# A minibinder against ribosome hibernation promoting factor

The target was bacterial ribosome hibernation promoting factor.

Target sequence: MKLRIQSINFDATEKLEQHISKKASKLEKFFDEIMNVEVYLKVVKPETAANKQAEIKVSIPNVEFFASKTCDTFEEAADLSLEAIDKQIRKHKEKQAKK

Starting binder sequence: SYLSEEDREELRQELYRIRFNMFQAFFELAQKIASLYGKNSEEYKAAMRAMDNFLELMDELIDILLPEEEEEEEEEYYQ

The two are predicted to dock like this:
């Protein structure tokens, strides 16, 4: 699995990057077909609450999944984005199993 | 709501795919502009603002096309 984490206009802490890497690795252990995980971290609407956005794309062969969440912390935003992608992958595999 | 759940999911996936691809394209453009003009330049600030405005318009479009309701399958939709 190839993981790319890009922070936009700020420096992500090592702890934040390790958190995201750990969660992405857990997802890959569940779905070993995952090839790429791309994560963008951005503060939106400065001076507002709950303005930490995580944009995530996960790639498996021939299919891509996307999620974007904005929360109080980047950790929460990434967690919720990966949860949304987990659900999308599961739904995709259910459809394939019924073919 | 009058889309089936399956149609709603397909439309949601298309909208978020387009949103992500456009976000990535704007970000790559902004990175090139930063390399040419600097991150404190008005050119970079304009590129980042364009990115933010487009993403906000996409989110508004998504909200209109796919409103987050407690239960869309309650069928009757609005009266």
């Amino acid at each position: 699995m190839k993981l790319r984490i890009q922070s936009i206009n700020f420096d992500a802490t090592e702890k934040l990057e390790q958190h995201i890497s750990k969660k992405a690795s857990k997802l890959e252990k569940f779905f070993d077909e995952i090839m790429n995980v791309e994560v963008y971290l951005k503060v939106v609407k400065p001076e507002t609450a709950a303005n930490k956005q995580a944009e995530i794309k996960v790639s498996i062969p021939n299919v891509e999944f996307f999620a974007s969440k904005t929360c109080d912390t980047f950790e929460e935003a990434a967690d919720l984005s990966l949860e949304a992608i987990d659900k999308q992958i599961r739904k995709h595999k259910e459809k394939q199993a019924k073919k | 709501s009058y889309l089936s759940e399956e149609d709603r999911e397909e439309l949601r996936q298309e909208l978020y795919r387009i949103r992500f691809n456009m976000f990535q394209a704007f970000f790559e453009l902004a990175q090139k502009i930063a390399s040419l003009y600097g991150k404190n330049s008005e050119e970079y600030k304009a590129a980042m603002r364009a990115m933010d405005n487009f993403l906000e318009l996409m989110d508004e479009l998504i909200d209109i096309l796919l409103p987050e309701e407690e239960e869309e399958e309650e069928e009757e939709y609005y009266q």

All structures and binding effects described here come from computational prediction, and none was measured.

## Along the binder's first helix

The first trial made the swap E9P, which was predicted to be damaging relative to the template, the best design at any given point and here the starting sequence. Binder E9 had only grazed target K91, yet the variant could not be placed reliably on the target. Proline lacks a backbone amide hydrogen, so disruption of the first helix was a likelier cause than loss of that contact.

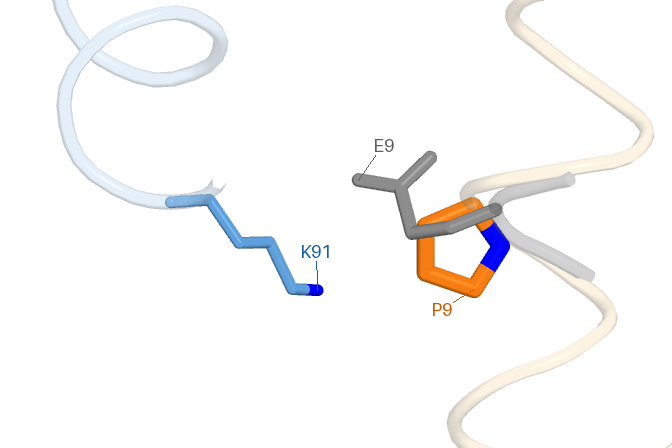
E9P near target K91, overlaid on the template's pose, with the old side chain gray, the new one orange and target residues blue. Each close-up shows one of several predicted models, with close polar atoms joined by dashes; only those that persist from model to model count as bonds in the text.

Q31N, further along the same helix, was predicted to be tolerated, but brought no gain and was not kept. The shorter asparagine gave up a faint contact with target Q6, which apparently contributed little.

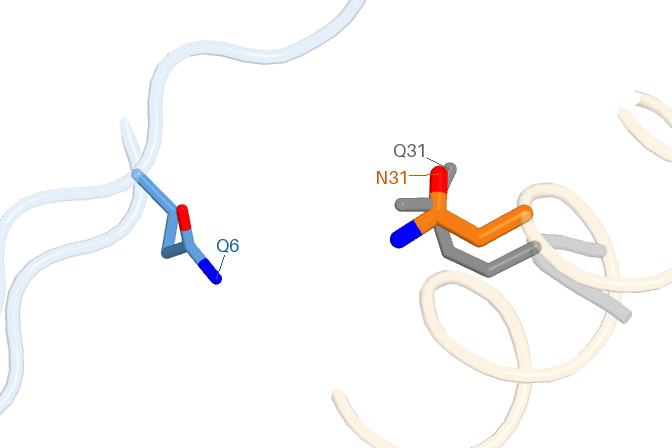
Q31N beside target Q6.

For F20M, the prediction was severely damaging. Binder F20 had rested against Y40, E55, K57 and F66 on the target's strands, and with methionine the binding mode became uncertain. A flexible chain may have been a poor substitute for a rigid ring among aromatic residues and the nonpolar stems of charged ones.

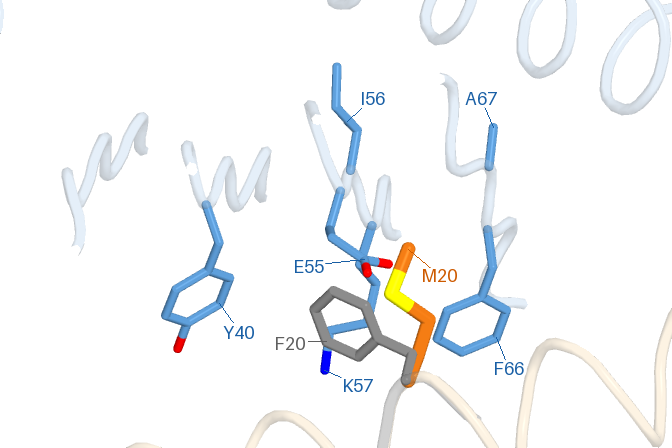
F20M overlaid on the template's pose, among target Y40, E55, K57 and F66.

F20V was also predicted to be highly damaging, and again no dependable complex emerged. Valine is hydrophobic but short and branched, so it probably could not span the surface that phenylalanine had covered.

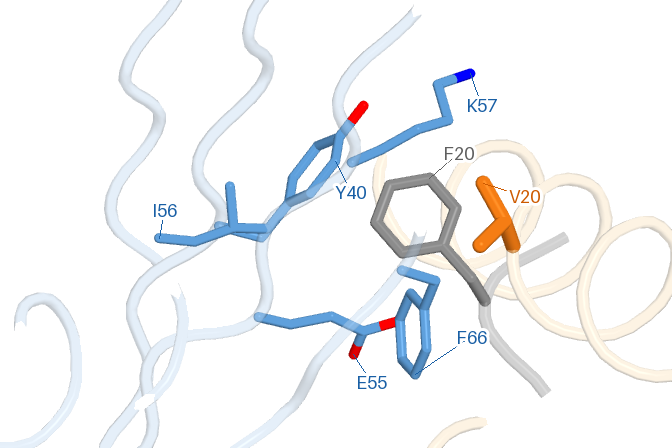
F20V with target Y40, E55, K57 and F66.

The next trial, E6D, was predicted to be advantageous and became the template. Binder E6 had made no persistent contact, whereas the aspartate just reached K95 in a target helix. Opposite charges may have helped, as might a contact gained between binder E56 and target K45, but neither clearly explained the result.

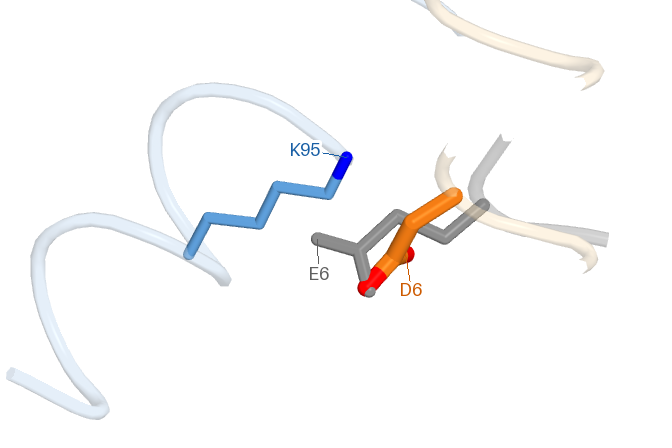
E6D near target K95.

Q24K was predicted to be advantageous too, and was carried forward. Binder Q24 had formed hydrogen bonds with target E38 and Y40. Lysine exchanged these for a salt bridge to E38 while still lying against the Y40 ring. The charge pair seemingly outweighed any repulsion from the nearby target R4 and K57.

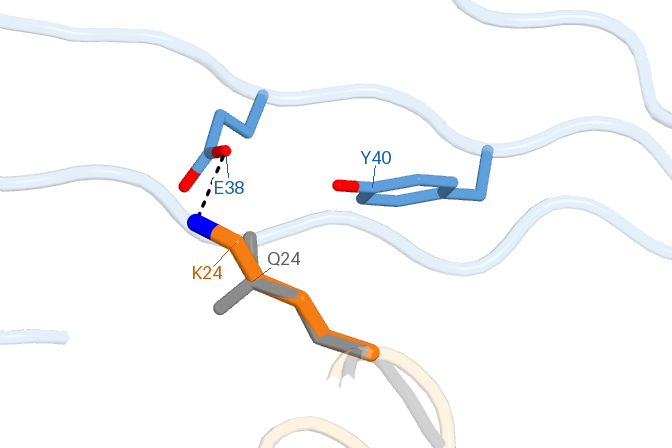
Q24K beside target E38 and Y40.

## The second helix and the flanks of the interface

E56D and E73G, introduced together, were predicted to be advantageous, and both entered the template. In the binder's second helix, E56 had simply leaned against target loop residue K45, whereas D56 formed a salt bridge with it. Position 73, in the third helix, stayed clear of the target before and after. The bridge was a plausible cause, but this trial could not separate the swaps.

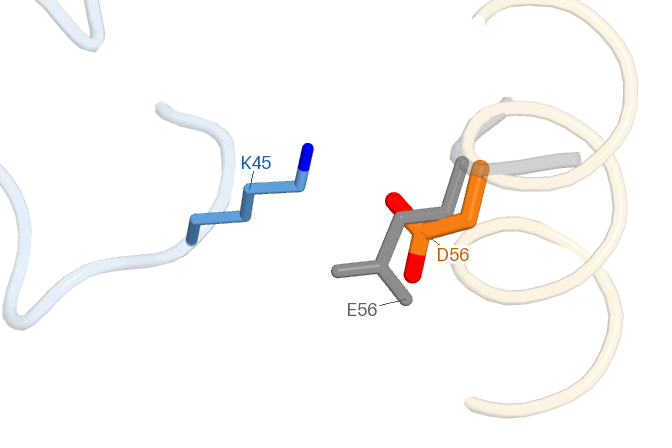
E56D beside target K45.

Y16I, back in the first helix, was predicted to be strongly damaging. The tyrosine had covered target F66, A67 and S68, while isoleucine reached only F66. The binder shifted, its R19 losing contact with target E55 and S68 and its F20 with target E38. The broad ring therefore seemed to help seat the whole helix.

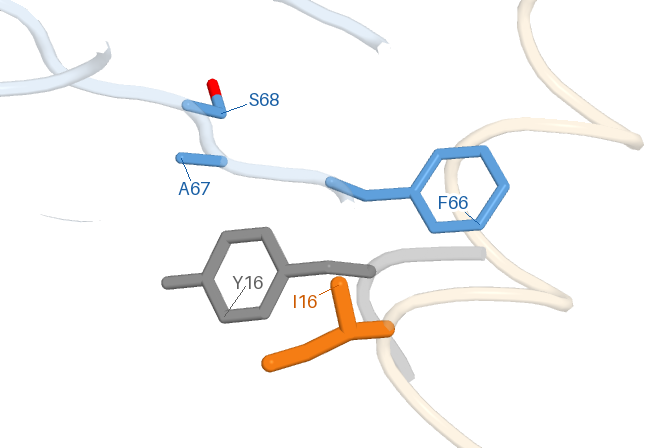
Y16I against target F66, A67 and S68.

A30S was predicted to be tolerated, with no real change, so the template retained alanine. Neither residue engaged the target, and the added hydroxyl appeared to matter little.

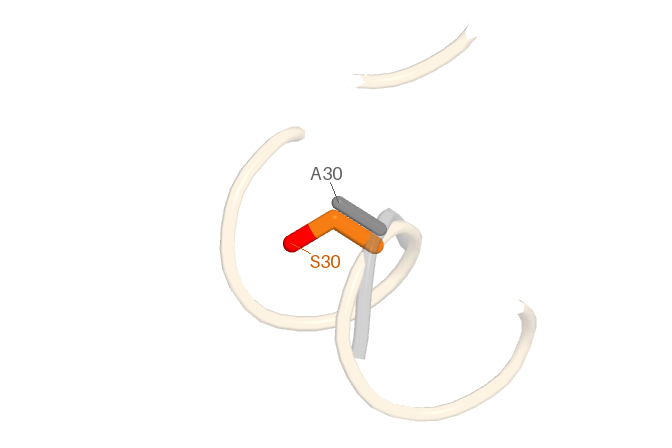
A30S, with no target residue close enough to be drawn.

The pairing of K39A with L55I proved very damaging in the prediction. Alanine removed a marginal contact between a binder loop and target N9. Binder L55 had brushed target K42, V44, Q53 and E55, whereas isoleucine settled against just K42 and V44. Binder M48 gained contact with target I8 and N9, and binder M51 with I8, but the hydrogen bond from binder Y44 to N9 disappeared. Extra packing evidently did not ensure a better design, and neither swap could be blamed individually.

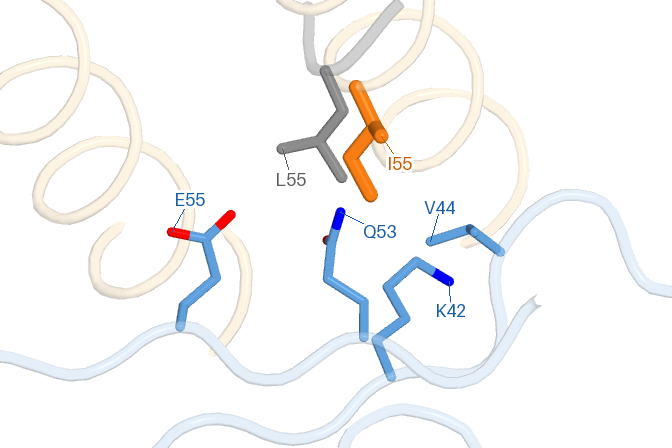
L55I among target K42, V44, Q53 and E55.

## The face against the target's strands

F27D was predicted to be severely damaging. Binder F27 had lain across target Q6, I8 and Y40, and aspartate retained only I8 and Y40. Binder Y16 also parted from target F66, and binder Y44 lost its hydrogen bond to target N9. Placing a small, charged group against a largely nonpolar patch was probably costly.

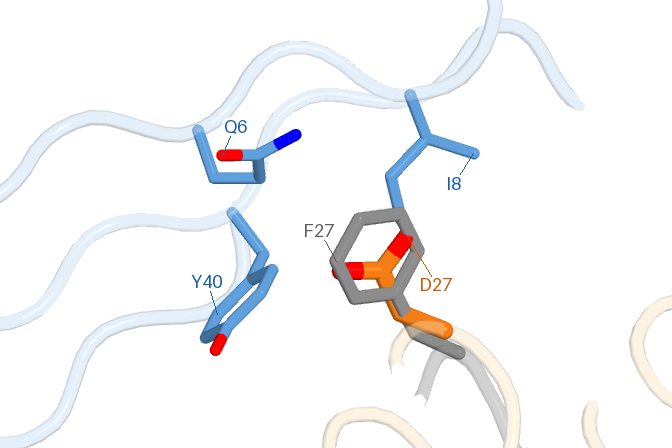
F27D against target Q6, I8 and Y40.

Although it added only a hydroxyl, F20Y was predicted to be highly damaging. In this template, binder F20 touched target E38, Y40, E55, I56, K57 and F66. Tyrosine formed a hydrogen bond with E38 but lost Y40 and I56, while binder Y16 and R19 also shed contacts. Accommodating the hydroxyl may have displaced the ring, suggesting that aromatic character alone was insufficient.

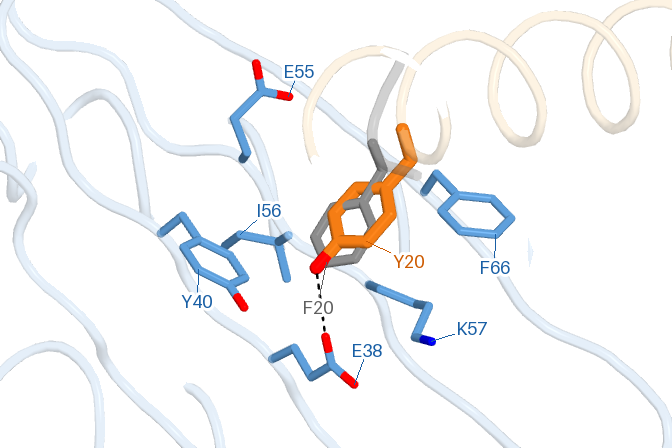
F20Y among target E38, Y40, E55, I56, K57 and F66.

The prediction for R17W was likewise very damaging. Both side chains lay against target F66, but with tryptophan, binder Y16 and R19 lost target S68, and R19 also lost its packing with target E55. The bulky indole may have disturbed its neighbors, and a new salt bridge between binder D6 and target K95 did not compensate.

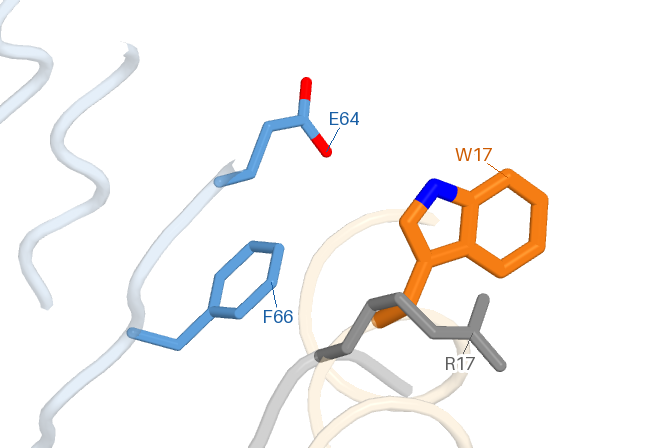
R17W beside target E64 and F66.

Combining F20M with K24R was predicted to be severely damaging. The template's phenylalanine packing and its lysine bridge to target E38 gave way to a complex too uncertain to interpret. Arginine preserved the charge, and methionine had already been damaging alone, so the trial said little about K24R itself.

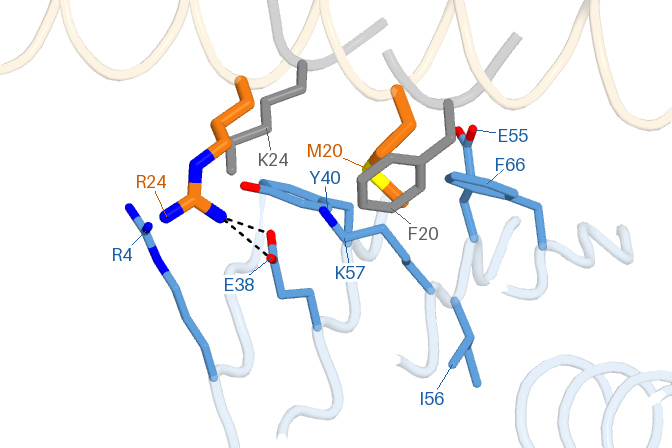
F20M and K24R near target R4, E38, Y40, E55, K57 and F66.

F20D was predicted to be strongly damaging as well, and yielded no trustworthy binding mode. Aspartate removed the ring and would have placed a negative charge near target E38 and E55, probably adding repulsion to the loss of packing.

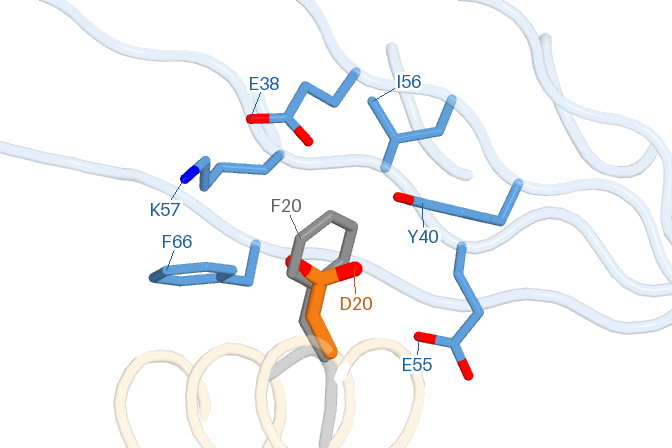
F20D overlaid on the template's pose, near target E38, Y40, E55 and F66.

F23L was predicted to be advantageous and was adopted. Binder F23 had contacted target I8, Y40, K42 and E55, and leucine kept all but K42. Binder M51 gained contact with target I8, while binder R19 released target S68. The smaller hydrophobic side chain may have let the second helix fit more closely.

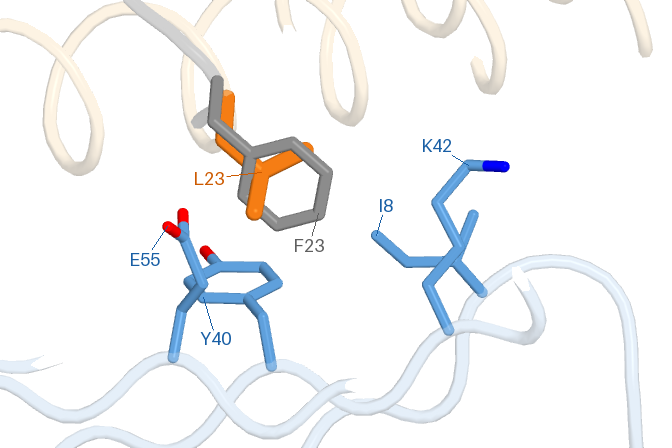
F23L among target I8, Y40, K42 and E55.

Together, I33V and D56E were predicted to be tolerated, with no net benefit, and neither was kept. Binder position 33 stayed off the target, and either acid at position 56 only skimmed target K45, which cast doubt on the importance of the earlier salt bridge. The hydrogen bond between binder Y44 and target N9 vanished without evident cost, so its loss alone was unlikely to explain earlier setbacks.

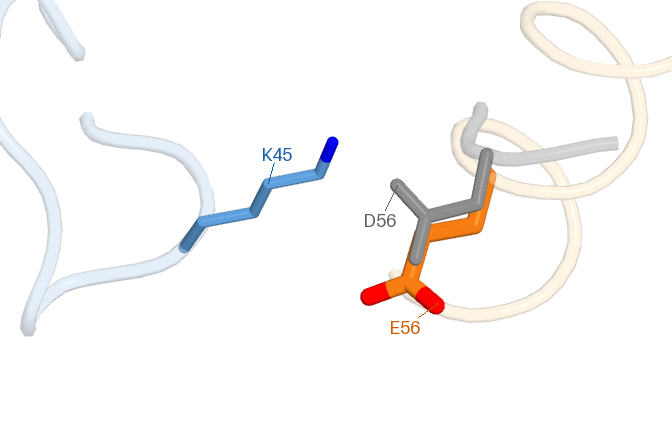
D56E near target K45.

F20M, tried on the current template, was again predicted to be highly damaging. This time methionine could be placed, and it reached all of phenylalanine's partners except target E38. However, binder L23 lost target E55 and binder F27 lost target Y40, although binder D6 gained a salt bridge to target K95. Similar contacts apparently did not reproduce the support that the rigid ring gave its neighbors.

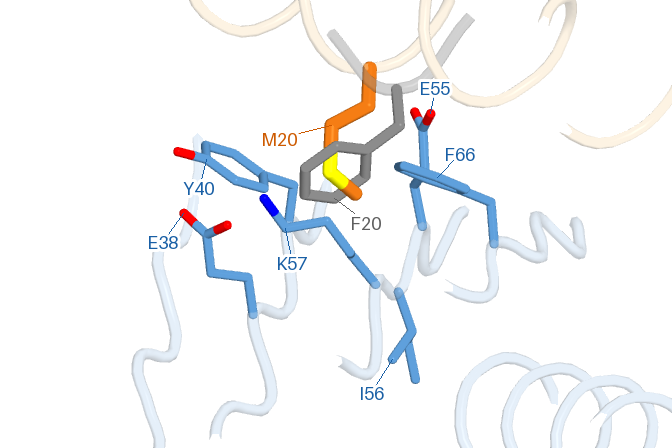
F20M among target E38, Y40, E55, I56, K57 and F66.

F20L with F27W was predicted to be severely damaging. Leucine lost target E38 and I56, while tryptophan kept target Q6 and I8 but exchanged Y40 for N9. Binder R19 and L23 both lost packing with target E55. A hydrogen bond from binder Q13 to the backbone of target F66, and a bridge from binder D6 to target K95, did not make up the deficit. Either swap, or both, could have been responsible.

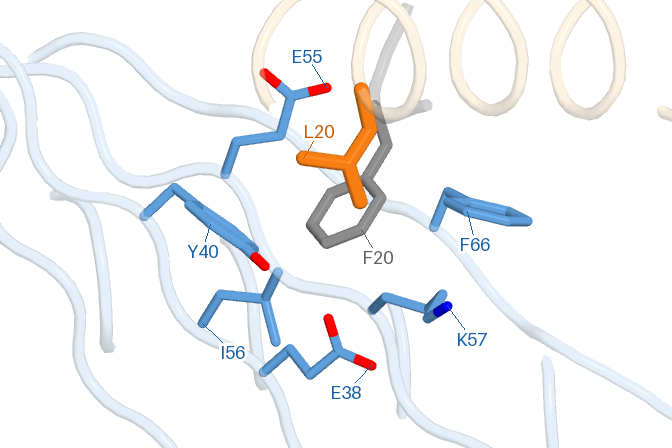
F20L among target E38, Y40, E55, I56, K57 and F66.

## The complete interface

The best design carried E6D, F23L, Q24K, E56D and E73G. It was predicted to be far better than the starting binder, and its interface was modelled with confidence.

Final binder sequence: SYLSEDDREELRQELYRIRFNMLKAFFELAQKIASLYGKNSEEYKAAMRAMDNFLDLMDELIDILLPEEEEEGEEEYYQ

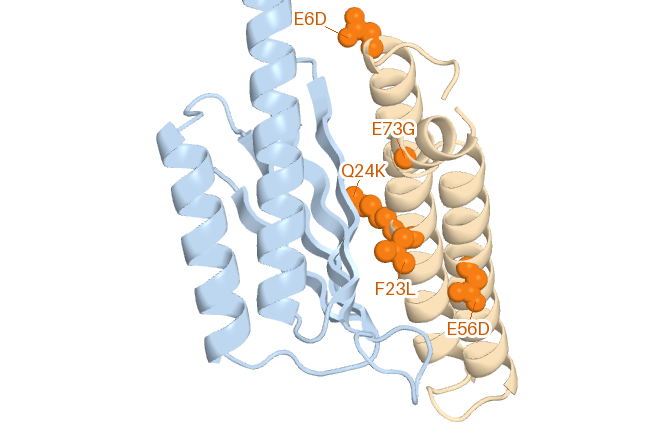
The final complex, with the target pale blue, the binder pale orange and side chains that differ from the start shown as orange spheres.

The predictions favored a first helix that laid hydrophobic side chains across the target's strands. At binder position 20 they favored phenylalanine over every alternative tried, set among target Y40, E55, K57 and F66. Beside it, they preferred tyrosine at 16 and arginine at 17 against target F66, with leucine at 23 and phenylalanine at 27 over target I8 and Y40. Lysine at 24 suited target E38.

Binder R19 and D52 formed salt bridges with target E55 and K42 respectively, and binder Y44, M48, M51 and L55 lined the target's I8, N9 and K42, though none of these binder positions was tested alone. Aspartate was favored at binder position 6, while either acid appeared acceptable at 56.

The predictions argued against proline within the first helix, smaller or charged replacements for the rings at 16, 20 and 27, and added bulk at 17 or 20. Fresh contacts at the margins did not offset a disturbed fit across the strands.